A cysteine flanked by threonines sits in a short run of beta strands on CcmA, a Bacteroidota protein involved in cell shape determination. That run was the binding site for a 91-residue minibinder, which was mutated a few positions at a time. All structures and binding effects here are model predictions, and experiments might tell a different story.

The target, possibly one domain of the protein: MFGSKNEKTTGNNAAPSANSSNSIVDGTHIKGDIVASNDIRIDGTLIGKLDCKGRVILGAQGKIEGDITCINAIIEGTFTGNLDVKELLTVKETGVVNGDIRCDKLFIQTGAVFNTTCTMGGQKLKPLVNKEPSQKVNN

The starting binder: GSPNGPPGHIFEKGKVPTFFNNYKKLFSQIKMKVHFVGDKDISFEMELKRKKDKLIFRLKSGNEEYKLEKDVDESEKFVKEMEKIFEKVLN

A model of the two together, with the target as the first chain:
Amino acid sequence: MFGSKNEKTTGNNAAPSANSSNSIVDGTHIKGDIVASNDIRIDGTLIGKLDCKGRVILGAQGKIEGDITCINAIIEGTFTGNLDVKELLTVKETGVVNGDIRCDKLFIQTGAVFNTTCTMGGQKLKPLVNKEPSQKVNN
Amino acid sequence: GSPNGPPGHIFEKGKVPTFFNNYKKLFSQIKMKVHFVGDKDISFEMELKRKKDKLIFRLKSGNEEYKLEKDVDESEKFVKEMEKIFEKVLN
């Protein structure tokens, strides 16, 4: 008859603390730099730099072009640029990541698009020497 | 205990990547140049993609190049062969 039983949780009067997280909603466009001391979720568009002392979540509607520095990142949207993640970078199934990535651990969910140069561990590699010739290997 | 997370691919410095076998449902398109930096620096380029019912993997490390292509129905074998290639490249 009824399968798994739900538990209804209804409650919309719990106001989140202003310092628990930061959120940029879809439709917001920012050109500039953001410095966040707490976790931040981006569902809008950022062209510039995001320096976060915690976790960055780029939602499926979000787009960032530029530089991100953070401790952990979850990418569901589109990122292009330089992404420096001290610990774990997770790219979810809807995520699209292009550019130069630094992280300690990388989880790429099935479905994601990941076109990067990725450095793990130590210091960032010097980027100047190897201009990779794009031999057209397809075809 | 197996992980409760969604299927995906895990990369860590100095470790053979973990490939979760769920290629029939969703498939990542991964093209990346990887640099593991530490006591030994290891660099490679890889591509992992799906075209229709074919799984395609390429890896280049130094002068060595590896290519795999298998039907999605052979995804377990595809993953095991990718892991063997990474064992060669990371050792």

Residues numbered above 100 belong to the target, and the rest to the binder. The binder's first strand paired with the target around L106 and I108, while its third strand ran along F114 to M120, past the cysteine, C118. Binder loops met the turn at T110 to A112. Each mutant was compared with the parent sequence, meaning the best design up to that point.

The first mutant was I10->T/H35->K. I10 had rested against the target's F107, while H35 made backbone hydrogen bonds with C118 and M120 and leaned on T119. The pair was predicted to favor binding, and this became the parent sequence. T10 touched K105 instead of F107, and K35 kept the backbone bonds but left T119. These contacts do not explain the gain.

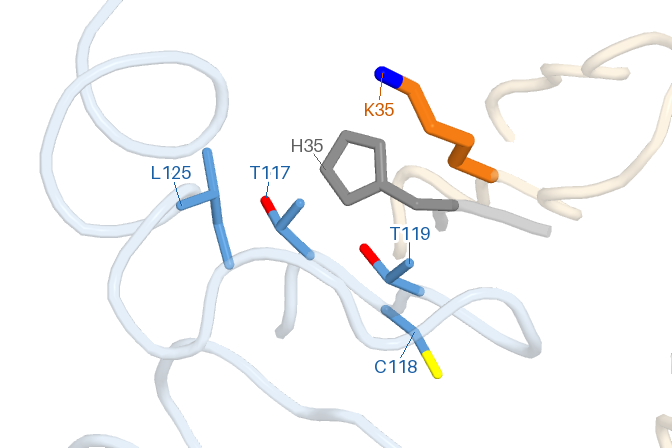
H35->K beside the target's T117, C118 and T119, with the old side chain gray, the new one orange and target residues blue. Here and below, any dashes link polar atoms that lie close in one sampled model; only those that persist from model to model count as bonds in the text.

E12->D/K33->Y changed a glutamate that formed a salt bridge with K105, and a lysine that paired with T116 and C118 and touched T117. Against the parent sequence, its predicted binding was inferior. Both new residues kept those contacts, but P7 lost a hydrogen bond to T110, so the cost may have come from a small shift elsewhere.

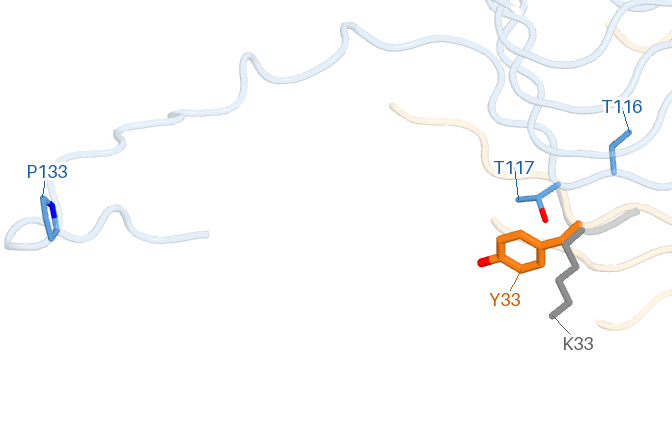
K33->Y with the target's T116, T117 and P133.

In G8->L/I30->L, the glycine had only grazed F107 to T110, while the isoleucine sat against I108 and F114. The binding outlook was likely neutral, so the parent sequence stayed. L8 reached F107 and Q109, but L30 held only I108, and M32 left L106. Gains and losses may have cancelled.

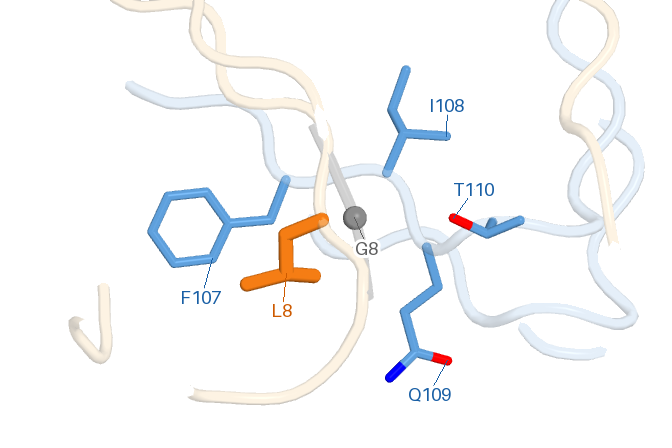
G8->L with the target's F107 to T110.

G8->A/K35->G altered the same glycine, along with the lysine whose backbone paired with C118 and M120. Modelled binding got worse. A8 met F107 and Q109, and G35 kept the pairing, though P7 again lost a bond to T110. Glycine is a poor strand former, so it may have loosened the third strand.

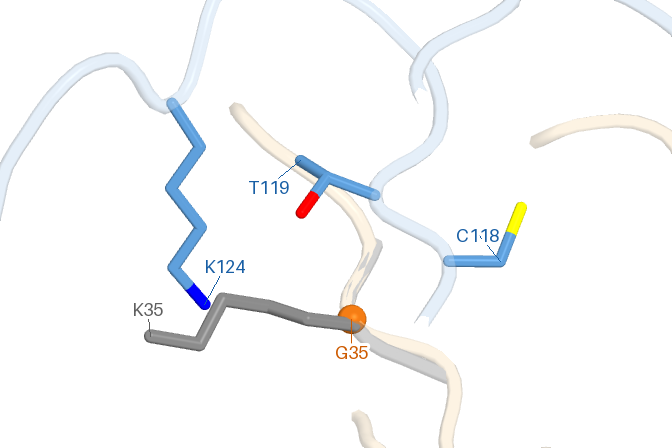
K35->G with the target's C118, T119 and K124.

L26->I/K31->P replaced a leucine resting on T110 and a lysine bonded through its backbone to F114 and T116. With these mutations in place, expected affinity was lower. I26 had no lasting contact and P31 hardly reached the target, while S28 and Q29 lost hydrogen bonds around the turn. Proline has no amide hydrogen to donate, which probably broke the strand pairing.

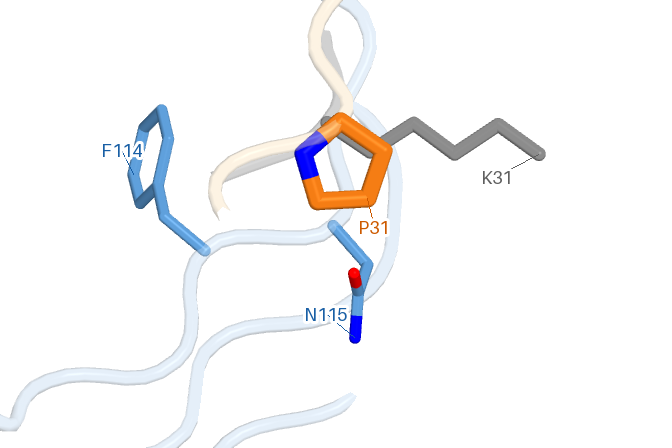
K31->P with the target's F114 and N115.

F27->Y/I30->M involved a phenylalanine at the fringe of the turn and the isoleucine against I108 and F114. The pair was predicted to disfavor binding. Y27 remained peripheral, M30 touched I108 alone, and the P7 bond to T110 and the M32 contact with L106 were lost. Flexible methionine may fill this spot less well than branched isoleucine.

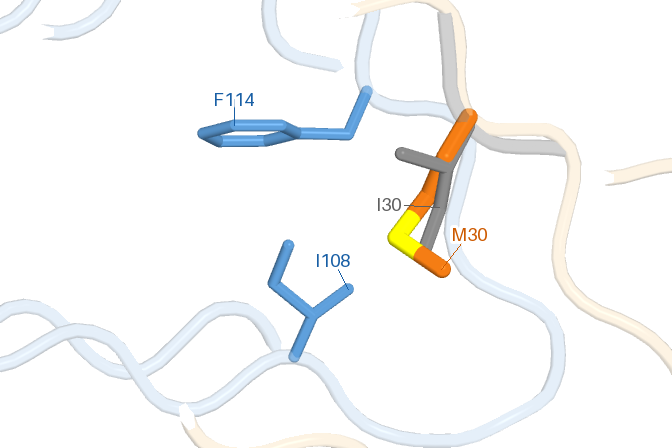
I30->M with the target's I108 and F114, the old binder overlaid on the new pose.

Next came P7->D/K31->N/V37->F. P7 had bonded to T110, K31 to F114 and T116, and V37 to M120, with the valine also touching G121 and G122. This mutant's computed binding was inferior to that of the parent sequence. The backbone bonds survived, N31 added a hydrogen bond to N115, and F37 moved onto T119. Losing proline's rigidity could have hurt, but the contacts single out no cause.

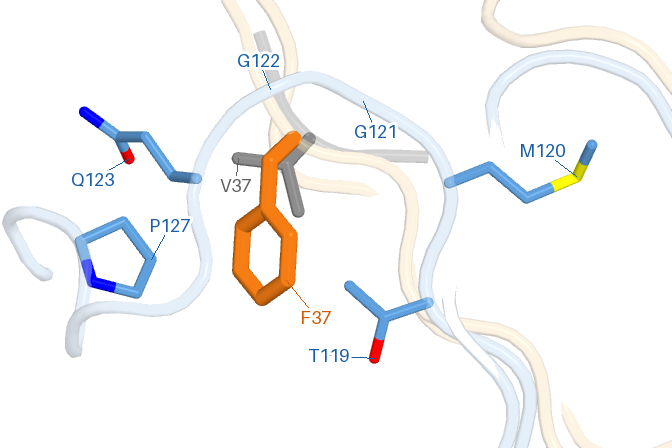
V37->F with the target's T119 to Q123 and P127.

G8->A/H9->L changed the lightly engaged glycine and a histidine whose backbone paired with I108. The predicted effect on binding was neutral, and the parent sequence was retained. L9 kept the pairing, A8 touched Q109 and T10 reached F107, but F11 left I108 and M32 left L106. The packing seems to have been rearranged without improving.

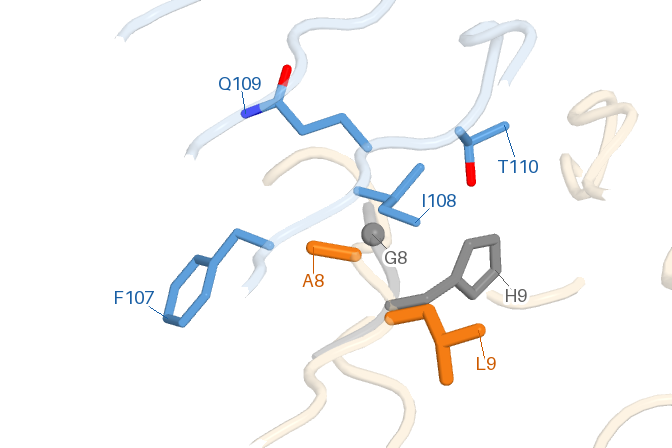
H9->L and G8->A with the target's F107 to T110.

T10->A/I30->A trimmed the side chains lying against K105 and against I108 and F114. Predicted binding got much worse. Neither alanine did more than brush the target, and S28 lost its bond to G111. A methyl group is probably too small to cover the hydrophobic I108 and F114, although position 10 may share the blame.

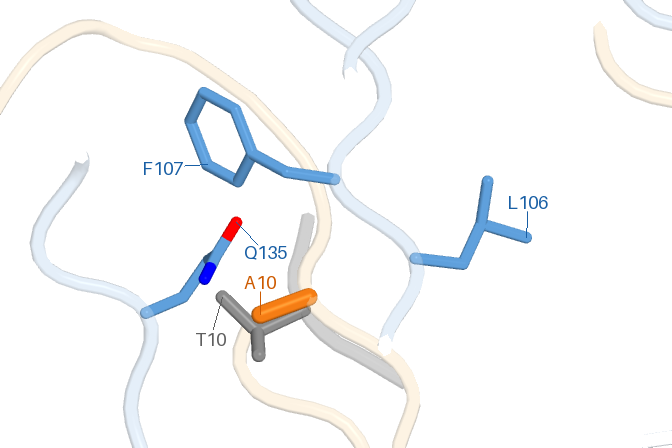
T10->A with the target's L106, F107 and Q135, the old binder overlaid on the new pose.

In S28->D/Q29->T/K60->S, the serine had bonded to the backbone of Q109 and G111, the glutamine had paired with A112 and F114, and the lysine had no steady target contact. Expected affinity fell. T29 kept the pairing and S60 stayed clear, while D28 touched T110 and held G111 but lost Q109. P7 also dropped a bond to T110. Serine's hydroxyl can both donate and accept hydrogen bonds, which may suit this turn better than a carboxylate.

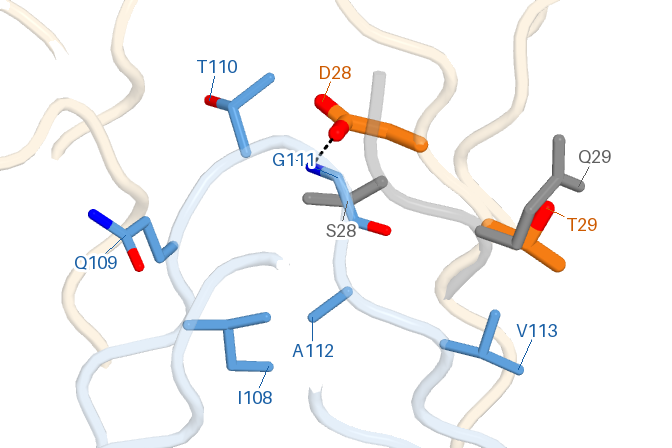
S28->D and Q29->T with the target's I108 to V113.

H9->I/V34->M/V37->F changed the histidine paired with I108, a valine that scarcely reached C118 and M120, and the valine beside M120 to G122. The combination was predicted to favor binding strongly, and it became the parent sequence. I9 kept the backbone pairing, M34 packed against C118 and M120, and F37 lay on T119. M32 shifted from L106 to C118, and K35 reached T119. Methionine's longer nonpolar side chain plausibly filled a gap beside the target's sulfur-containing residues, though the three mutations share the credit.

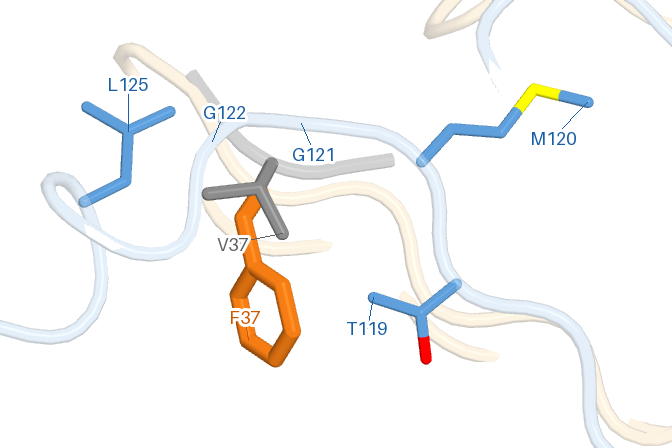
V37->F with the target's T119 to G122 and L125.

K13->F/Q29->N replaced a lysine now touching M120 and G121, and the glutamine that paired with A112 and F114 and touched V113. Its modelled binding was indistinguishable from that of the parent sequence, which was kept. Both new residues made the same contacts as before, so the aromatic ring apparently found nothing extra.

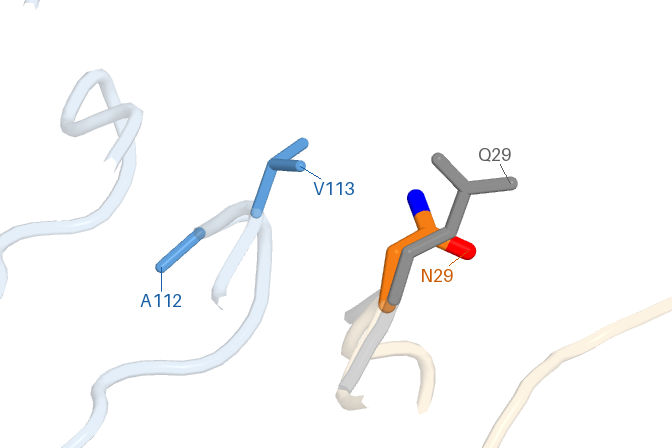
Q29->N with the target's A112 and V113.

I30->K/F36->I/F37->M altered the residues packed against I108 and F114, against M120, and against T119, respectively. The binding outlook was likely very negative. I36 and M37 kept their partners, but K30 had no stable contact, the binder shifted, and bonds to Q109 and A112 disappeared. A charged side chain facing a hydrophobic patch is the likeliest cause, though the loss of both aromatic rings may have contributed.

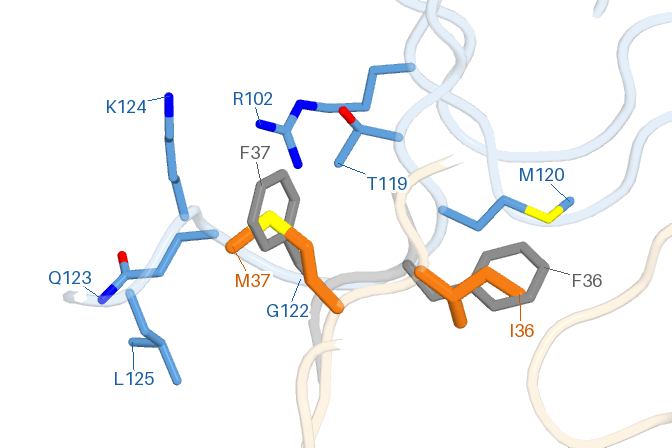
F37->M and F36->I near the target's T119, M120 and G122 to L125, the old binder overlaid on the new pose.

T10->I/K35->H restored the starting residues where threonine touched K105 and lysine lay along C118 to M120. Computed binding got better, making this the parent sequence. I10 spanned both K105 and F107, and H35 kept the lysine's contacts, while E12 lost its salt bridge. The broader reach of I10 may have helped. Since the opposite swap had also been predicted to help, the preference seems to depend on the surrounding sequence.

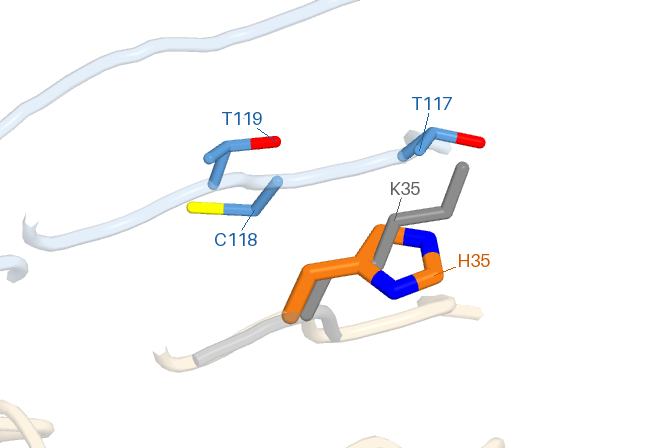
K35->H with the target's T117, C118 and T119.

I9->H/M34->V reverted the isoleucine paired with I108 and the methionine against C118 and M120. Expected affinity was much lower. H9 kept the pairing and even packed against I108, but V34 fell short of both partners, and I10 and F11 left K105 and I108, respectively. The E12 salt bridge returned, and F37 was still present, but neither apparently made up for the lost packing.

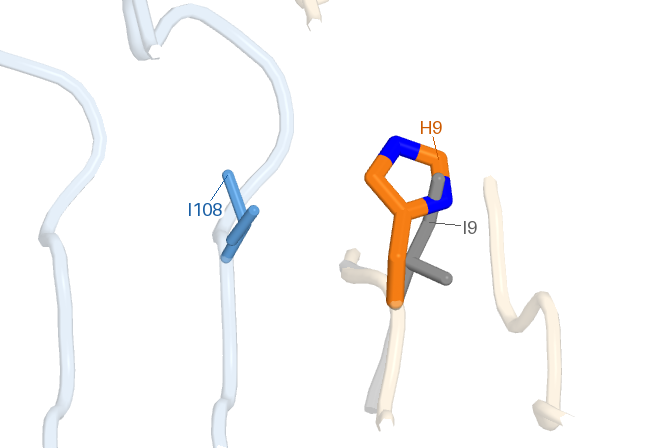
I9->H with the target's I108.

Q29->M/K33->N changed two residues that paired with the target through their backbones, with side chains on V113 and T117. The predicted influence on binding was neutral, leaving the parent sequence in place. M29 lost V113, N33 kept T117, and the pairing held. These positions seem to contribute mainly through the main chain.

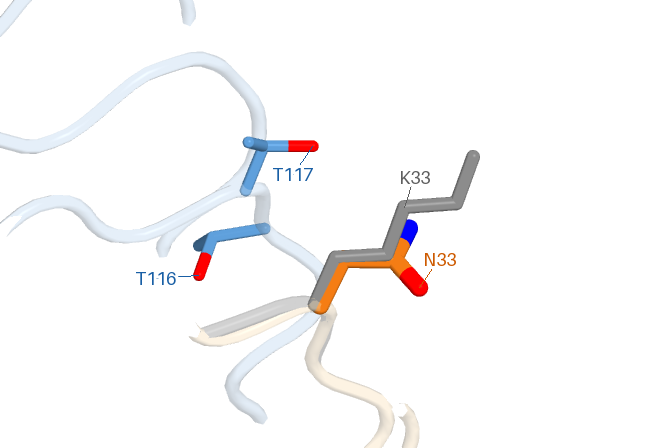
K33->N with the target's T116 and T117.

E12->D/Q29->H replaced the glutamate resting on K105 and the glutamine beside V113. Set against the parent sequence, its predicted binding was inferior. D12 formed a salt bridge with K105, while H29 kept its backbone bonds and lost V113. That loss had been tolerated with M29, and both D12 mutants fared worse, so suspicion falls on the shorter aspartate, although the contacts do not show why.

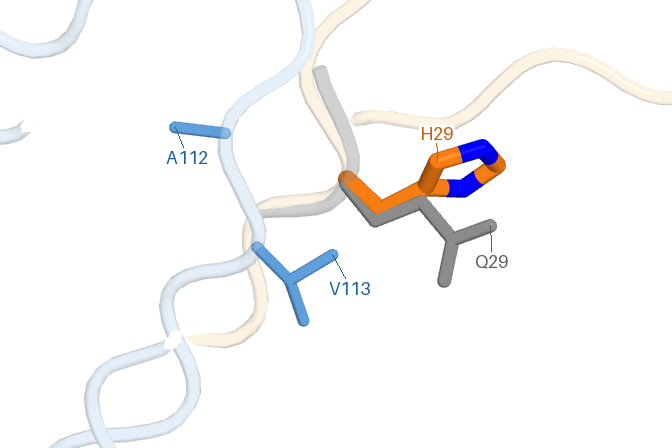
Q29->H with the target's A112 and V113.

G8->V/M34->V changed the glycine skirting F107 to T110 and the methionine against C118 and M120. The predicted outlook for binding was strongly negative. V8 and V34 both made only glancing contact, and P6 came away from F107 and Q109. Both mutants that returned valine to position 34 fell sharply, which points to the methionine, although it was never changed alone.

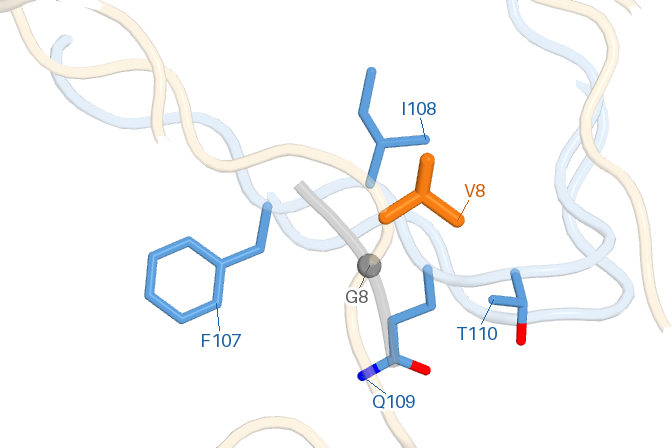
G8->V with the target's F107 to T110.

The best design overall was therefore the one produced by T10->I/K35->H. It differed from the start only by H9->I/V34->M/V37->F, had a confidently modelled interface, and was predicted to bind far better.

Its sequence: GSPNGPPGIIFEKGKVPTFFNNYKKLFSQIKMKMHFFGDKDISFEMELKRKKDKLIFRLKSGNEEYKLEKDVDESEKFVKEMEKIFEKVLN

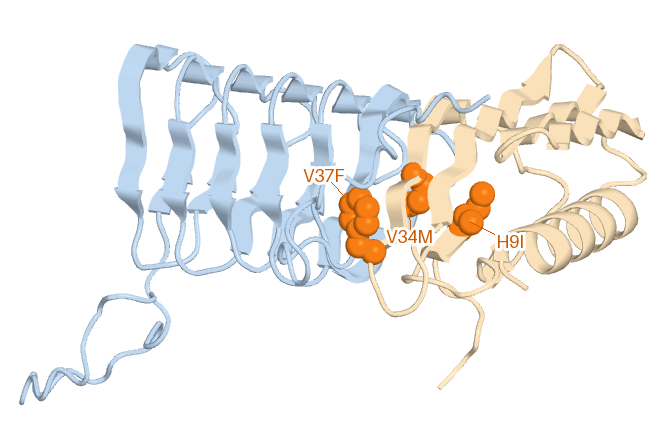
The final complex, with the target pale blue, the binder pale orange and the side chains that differ from the start as orange spheres.

For this target, the predictions favor a binder that pairs with both stretches of strand. Binder positions 9 and 11 bond to the backbone of I108 and L106, and positions 29, 31, 33, 35 and 37 follow A112 to M120. At the turn, the favored designs keep P7 against T110 and a small hydroxyl side chain at 28.

Around that framework, the predictions favor hydrophobic packing: F11 against L106 and I108, a branched aliphatic residue at 30 against I108 and F114, methionine at 32 near F114 and C118, and F36 on M120. The best-supported addition is a long nonpolar side chain at 34 that reaches C118 and M120, seen here together with I9 and F37. Positions 13, 29 and 33 tolerated some substitutions, while extra contacts at 8 and a salt bridge to K105 brought no reliable predicted gain. The changes to avoid, each seen only alongside other mutations, are proline or glycine within the third strand, alanine or a charge at 30, a short side chain at 34, and aspartate at 12 or 28.